The surface this binder covers is mostly helical: a strip of small and nonpolar side chains, bordered by lysine, glutamine and several acidic residues, together with part of the next helix along. It belongs to a PCRF domain-containing protein from Chitinophagales, and the sequence here may be just one domain of it.

Target sequence: MDKLEKLKLMDKILRELEDTINSETALVKKIAQLEAENINLGDRTLEKKLPEIFEQIDNALASTTDLQNEYIAARNKFSKDNKLEEVPEL

The binder is an 82-residue miniprotein that meets this surface with its first and third helices.

Starting sequence: NNFTPKERRDIQKAVKRLQKILDKIIELFMGGNYNEAVKQEIIAEIEDLIADVEAGVYAMPDRQREIMLSLLRRVLKWLPRQ

Computed backbone of the complex, before any changes:
Amino acid sequence: MDKLEKLKLMDKILRELEDTINSETALVKKIAQLEAENINLGDRTLEKKLPEIFEQIDNALASTTDLQNEYIAARNKFSKDNKLEEVPEL
Amino acid sequence: NNFTPKERRDIQKAVKRLQKILDKIIELFMGGNYNEAVKQEIIAEIEDLIADVEAGVYAMPDRQREIMLSLLRRVLKWLPRQ
Repeated sequence: MDKLEKLKLMDKILRELEDTINSETALVKKIAQLEAENINLGDRTLEKKLPEIFEQIDNALASTTDLQNEYIAARNKFSKDNKLEEVPEL
Repeated sequence: NNFTPKERRDIQKAVKRLQKILDKIIELFMGGNYNEAVKQEIIAEIEDLIADVEAGVYAMPDRQREIMLSLLRRVLKWLPRQ
């Protein structure tokens, strides 16, 4: 794979990571909405499980965000090391 | 649940206020026009609701108060990181 083709694939992966982060953000909000609804209902199973699910999704979101930041740095290093400077940094 | 009439009304008001905050969060990220000033306004609304719930503005049993505060604090911890 030539170096410019690899850099373009890295940029595609970064865009897909951003989409993943947006989806995980939406999931956090959907769980919070279920928790709000349950305040009126008071179901004990939902009271116990929904906060756990909230935290699990938030942990995944934090991990995906950390990966995105690490991979931006890896992409920018690869671009500089291979003199692909005409492709904008992220 | 055996809520008094005032508790039923106040819980509904607090939950509706919380749901409006969550709707604003969804619009902030799904609307395509992310705005840091709007995010800070939403954070302030969360803080104001927490303060009102803690101050007893809404008549609610301790169980519902604790659940609402737990959720609000988790959202408040999460939102600034976005």

All the structures and binding outcomes below are computational estimates, and none has been measured. Each design is built on, and compared with, the best design so far.

I25V is expected to leave binding as is. The binder's Ile25, in helix 1, rests against target Lys29, and valine keeps that contact with one carbon fewer. With nothing gained, Ile25 stays.

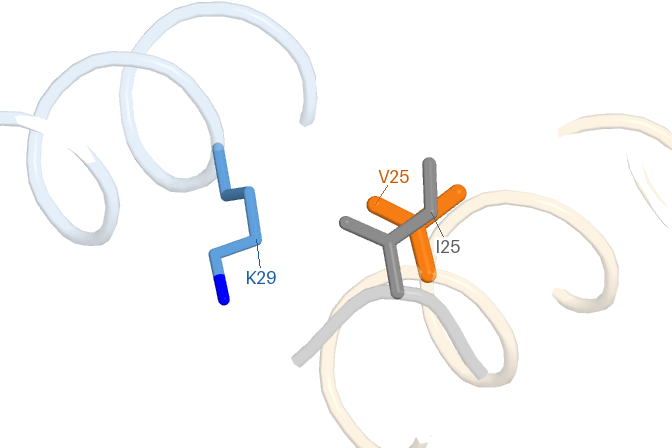
I25V beside target Lys29, with the old side chain in gray, the new one in orange and the target residue in blue. The close-ups each come from a single predicted structure, whose polar contacts are dashed; a bond that most other predictions lack is treated as absent in the text.

Following L18E, the binder is predicted to hold the target less tightly. Leu18 in helix 1 covers target Ala36, whereas glutamate only grazes Ala32 and Ala36. The likely cost is trading a nonpolar contact for a charge that two alanines cannot satisfy.

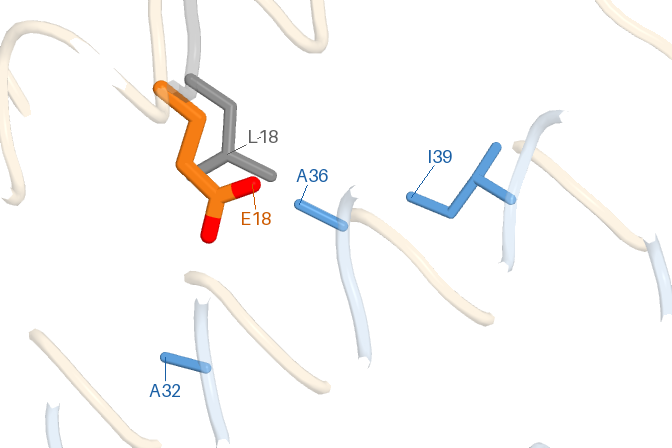
L18E with target Ala32, Ala36 and Ile39.

Next is R74P, and modelled binding drops sharply. Arg74 in helix 3 forms a salt bridge with target Glu35 and lies against Pro51, Phe54 and Glu55. The proline design yields no reliable placement on the target, so there are no new contacts to read. Proline lacks the backbone NH that a helix needs, and it probably distorts helix 3 as well as removing the charge.

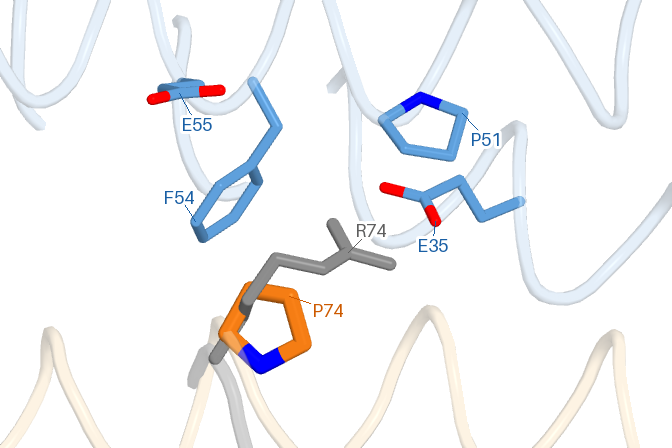
R74P with target Glu35, Pro51, Phe54 and Glu55.

R74K is expected to make little difference to binding. Lysine keeps the bridge to target Glu35 and the contact with Phe54, although it lets go of Pro51 and Glu55. Binder Val75 and Trp78 also lose touch with target Phe54 and Leu61, respectively. This suggests that a helix-compatible positive residue supplies most of what is needed here. The starting design remains the best so far.

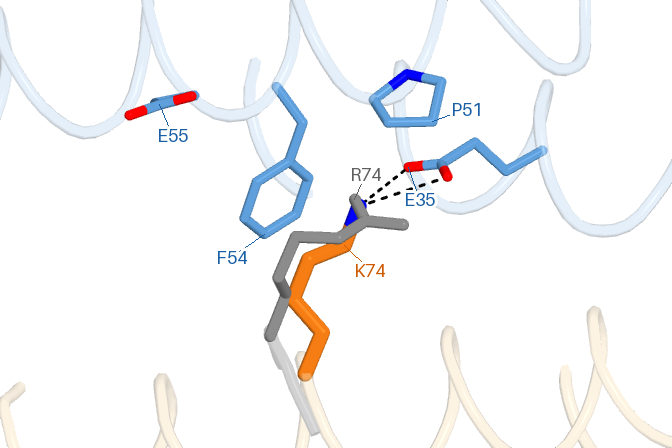
R74K with target Glu35, Pro51, Phe54 and Glu55.

Following I26E, the binder is predicted to bind more tightly. Ile26 in helix 1 leans on target Lys29, while the glutamate only brushes Lys29 and Gln33, so packing does not explain the gain. A negative charge near the lysine may help, since electrostatic attraction works without close contact. I26E is carried forward.

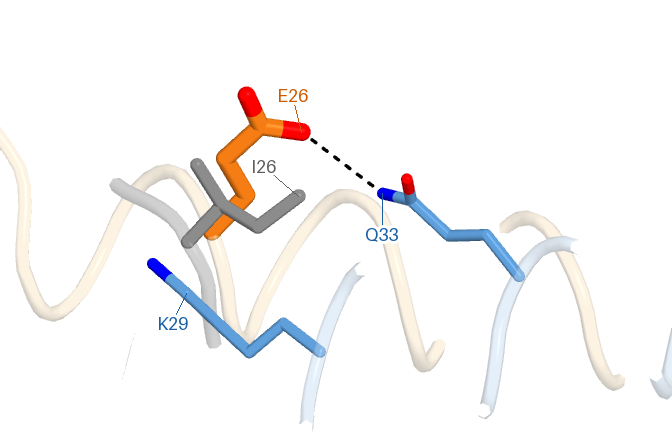
I26E near target Lys29 and Gln33.

With M68Y, computed binding holds steady. Methionine and tyrosine at this helix 3 position both sit against target Ile39, and the ring finds no additional partner. Met68 stays.

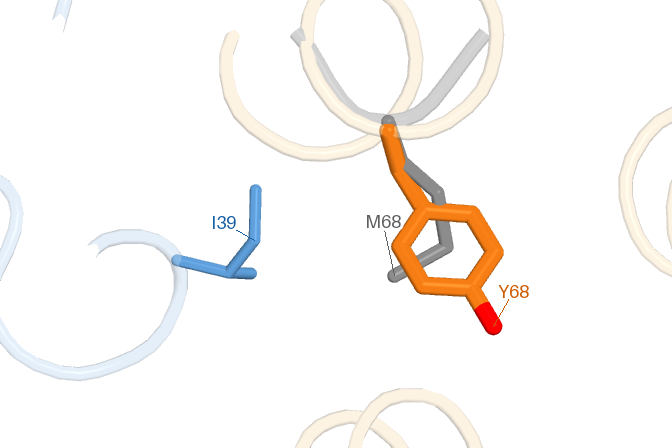
M68Y beside target Ile39.

N1M is expected to leave binding unchanged. The binder's Asn1 donates a hydrogen bond to the backbone of target Leu41, while methionine makes no lasting contact. A bond at a loose chain end may be worth little because water readily replaces it. The swap is not kept.

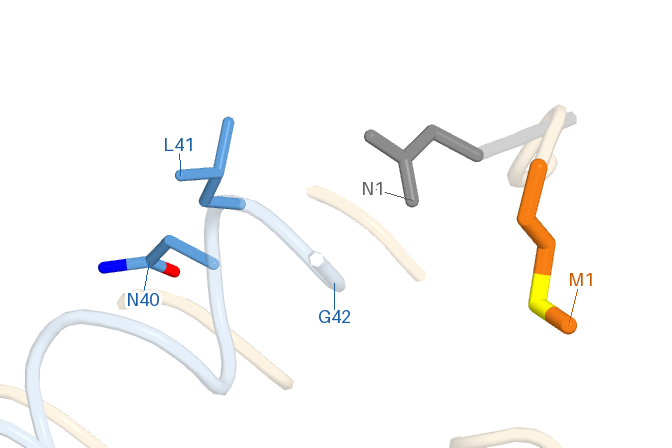
N1M with target Asn40, Leu41 and Gly42.

Following Q19L/M30L, the model has the binder gripping the target more tightly. Both positions are in helix 1. Gln19 hardly reaches target Ala36 and Glu37, but Leu19 settles against both and against Gln33. Met30 has no stable partner, but Leu30 meets target Asn22, Thr25 and Ala26. Elsewhere, binder Ile11 picks up target Ile39 and Asn40, binder Val15 picks up target Ala36, and binder Val75 loses target Phe54.

Leucine favors helices and plausibly suits the alanines and the carbon-rich parts of their polar neighbors. The two swaps arrive together, so the gain cannot be divided between them, and both are carried forward.

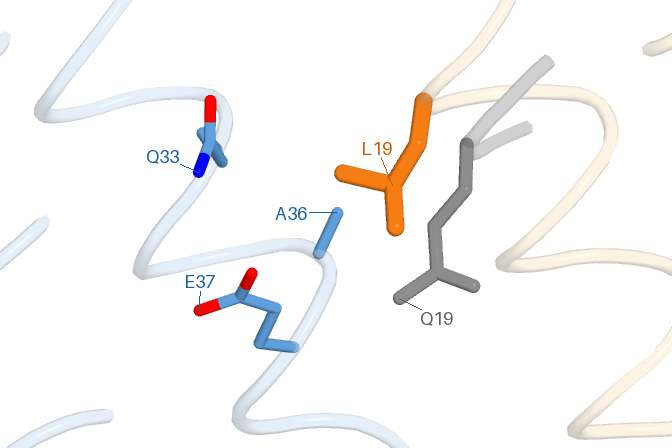
Q19L with target Gln33, Ala36 and Glu37.

Next is L19W, and binding falls steeply, per the model. Tryptophan still contacts target Gln33 and Glu37 but loses Ala36, which leucine reaches, and binder Ile11 comes away from target Ile39 and Asn40. Binder Val75 regains target Phe54, apparently to little effect. The large ring may prop this part of helix 1 off the surface. Leu19 stays.

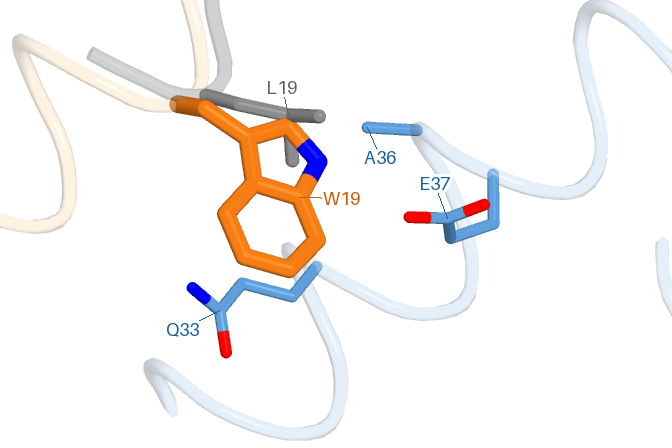
L19W with target Gln33, Ala36 and Glu37.

I11S is expected to leave binding about where it is. Ile11 in helix 1 contacts target Ile39 and Asn40, whereas serine only skims Asn40. Those contacts seem dispensable, so their loss alone is unlikely to explain the L19W result. Ile11 is retained.

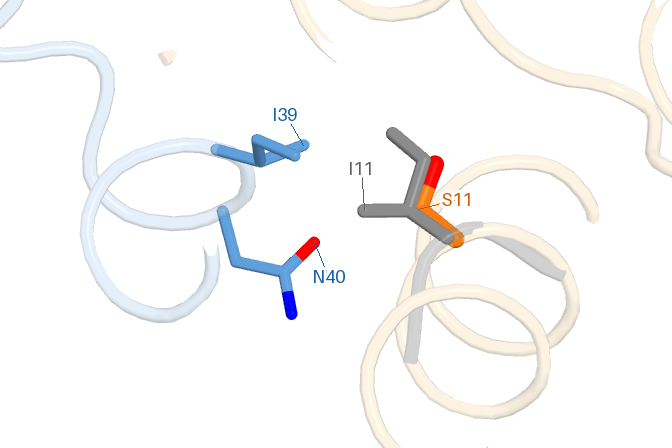
I11S near target Ile39 and Asn40.

Following I67Q/R81K, the binder is predicted to bind about as tightly as the best design so far. In helix 3, Gln67 lies against target Ile39 and Glu47 just as isoleucine does. Lys81 forms a salt bridge with target Asp58, which Arg81 makes in the starting design but does not hold at this stage. Binder Val75 also regains target Phe54. The swaps could each be neutral or could offset one another, and neither is kept.

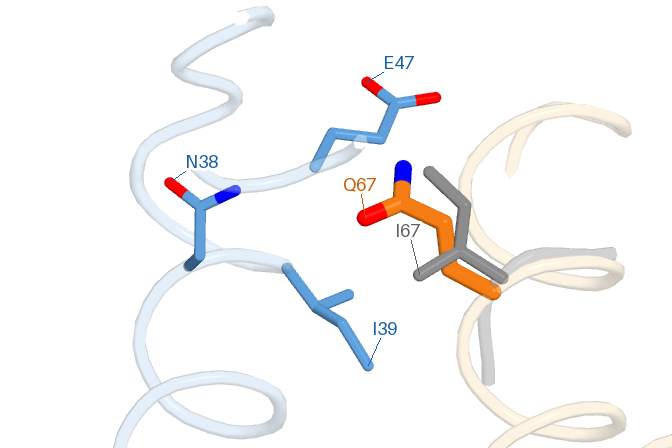
I67Q with target Asn38, Ile39 and Glu47.

With L22H, modelled binding drops. Leu22 in helix 1 fits among target Lys29, Ala32 and Gln33. Histidine keeps Gln33 and hydrogen bonds to the Lys29 backbone, but no longer covers Ala32. Its binder neighbors change too: Asp23 loses a salt bridge to target Lys29, Leu19 loses target Gln33, and Val15 trades target Ala36 for Asn40. One hydrogen bond seems a poor exchange for a snug nonpolar fit, and Leu22 stays.

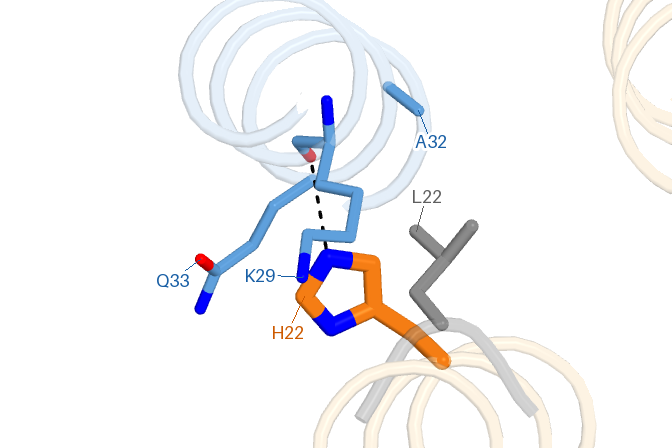
L22H with target Lys29, Ala32 and Gln33.

R63H is expected to have little effect on binding. Arg63 in helix 3 bridges to target Glu47 but also presses against the like-charged target Arg44. Histidine contacts and hydrogen bonds to both. Giving up an attraction and a repulsion together may roughly cancel out. Arg63 remains.

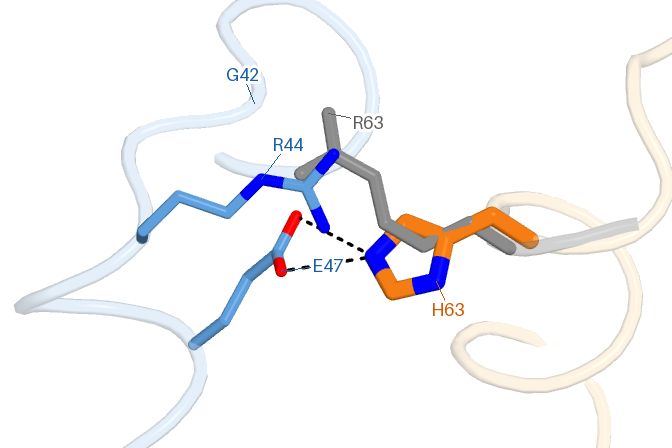
R63H with target Gly42, Arg44 and Glu47.

Following F29L, predicted binding is tighter. In the best design so far, the binder's Phe29 in helix 1 makes only glancing contact with target Thr25, while leucine sits firmly against it. The smaller, branched side chain probably fits this spot more easily than a flat ring. F29L is carried forward.

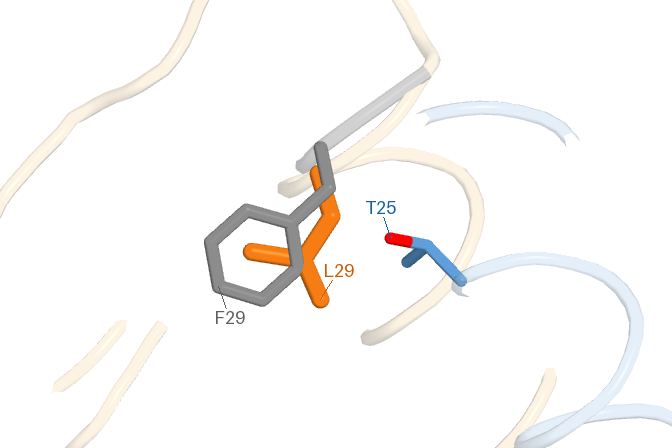
F29L beside target Thr25.

Next is D23L, and binding holds level, per the model. Asp23 in helix 1 has a salt bridge with target Lys29, which leucine scarcely reaches. The bridge may be expendable because binder Glu26 offers another negative charge nearby. Asp23 stays.

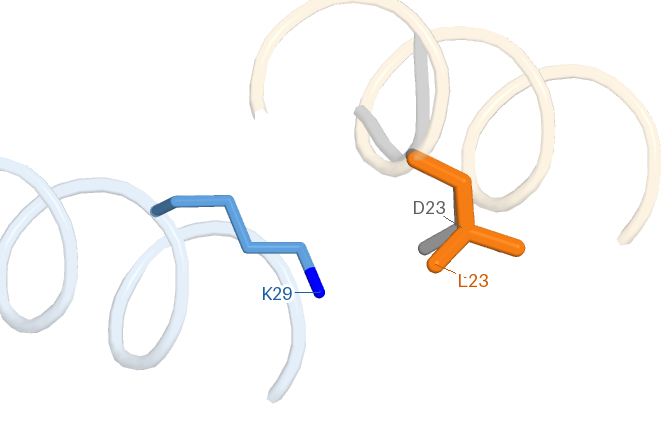
D23L beside target Lys29.

L18A/W78I is expected to weaken binding. In helix 1, Ala18 loses the contact that leucine makes with target Ala36. In helix 3, Trp78 spans target Thr25, Val28, Asp58 and Leu61 and hydrogen bonds to Asp58, whereas isoleucine reaches only Val28 and Phe54 and has no side-chain donor. Both swaps shrink a nonpolar side chain at the interface, so either or both could be responsible. Neither is kept.

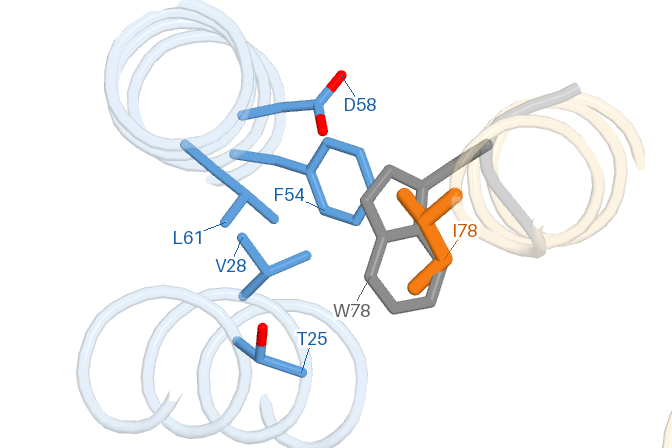
W78I with target Thr25, Val28, Phe54, Asp58 and Leu61.

Following Q82F, the binder is predicted to bind much as before. Gln82, in the loop at its C-terminus, just brushes target Leu61, while phenylalanine lies against target Thr25. Binder Trp78 meanwhile loses its packing against target Asp58, which may offset the new contact. Gln82 stays.

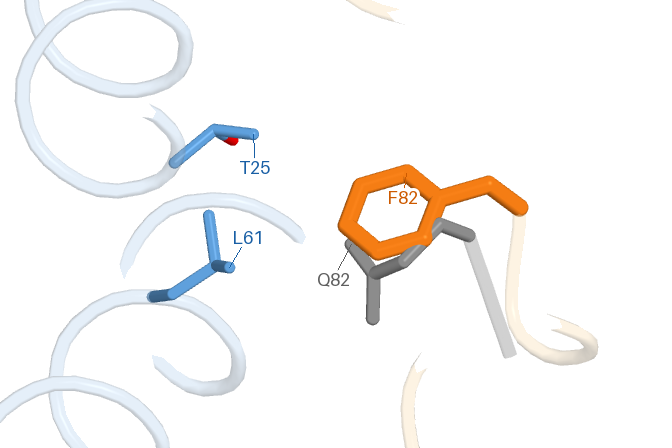
Q82F with target Thr25 and Leu61.

The best design overall is Q19L/I26E/F29L/M30L, which is predicted to bind far better than the start and has a confidently modelled interface. All four swaps lie in helix 1.

Final sequence: NNFTPKERRDIQKAVKRLLKILDKIEELLLGGNYNEAVKQEIIAEIEDLIADVEAGVYAMPDRQREIMLSLLRRVLKWLPRQ

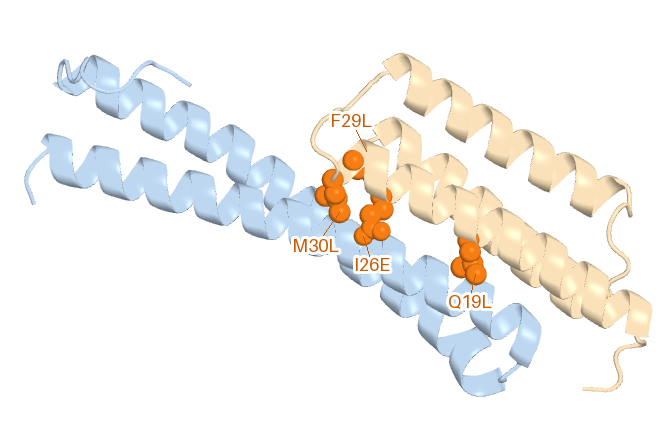
The final complex, with the target in pale blue, the binder in pale orange and the side chains that differ from the start as orange spheres.

For this target, the predictions favor a row of medium-sized aliphatic side chains along binder helix 1. Leu18, Leu19 and Leu22 cover the patch around target Ala32 and Ala36, and binder Leu29 and Leu30 extend the coverage to target Thr25 and Ala26. An acidic residue is favored at binder position 26, where glutamate forms a salt bridge with target Lys29 in the final model. On helix 3, the predictions favor arginine or lysine at position 74 opposite target Glu35. They also support keeping the broad ring of Trp78, although it is only changed together with Leu18.

The swaps to avoid, by these predictions, are glutamate at binder position 18, histidine at 22, a ring as large as tryptophan at 19, proline at 74, and shrinking 18 and 78 together. Binder positions 1, 11, 23, 25, 63, 68 and 82, and 67 with 81, tolerate the swaps tried without gaining from them, so a contact made or lost there says little by itself about predicted binding.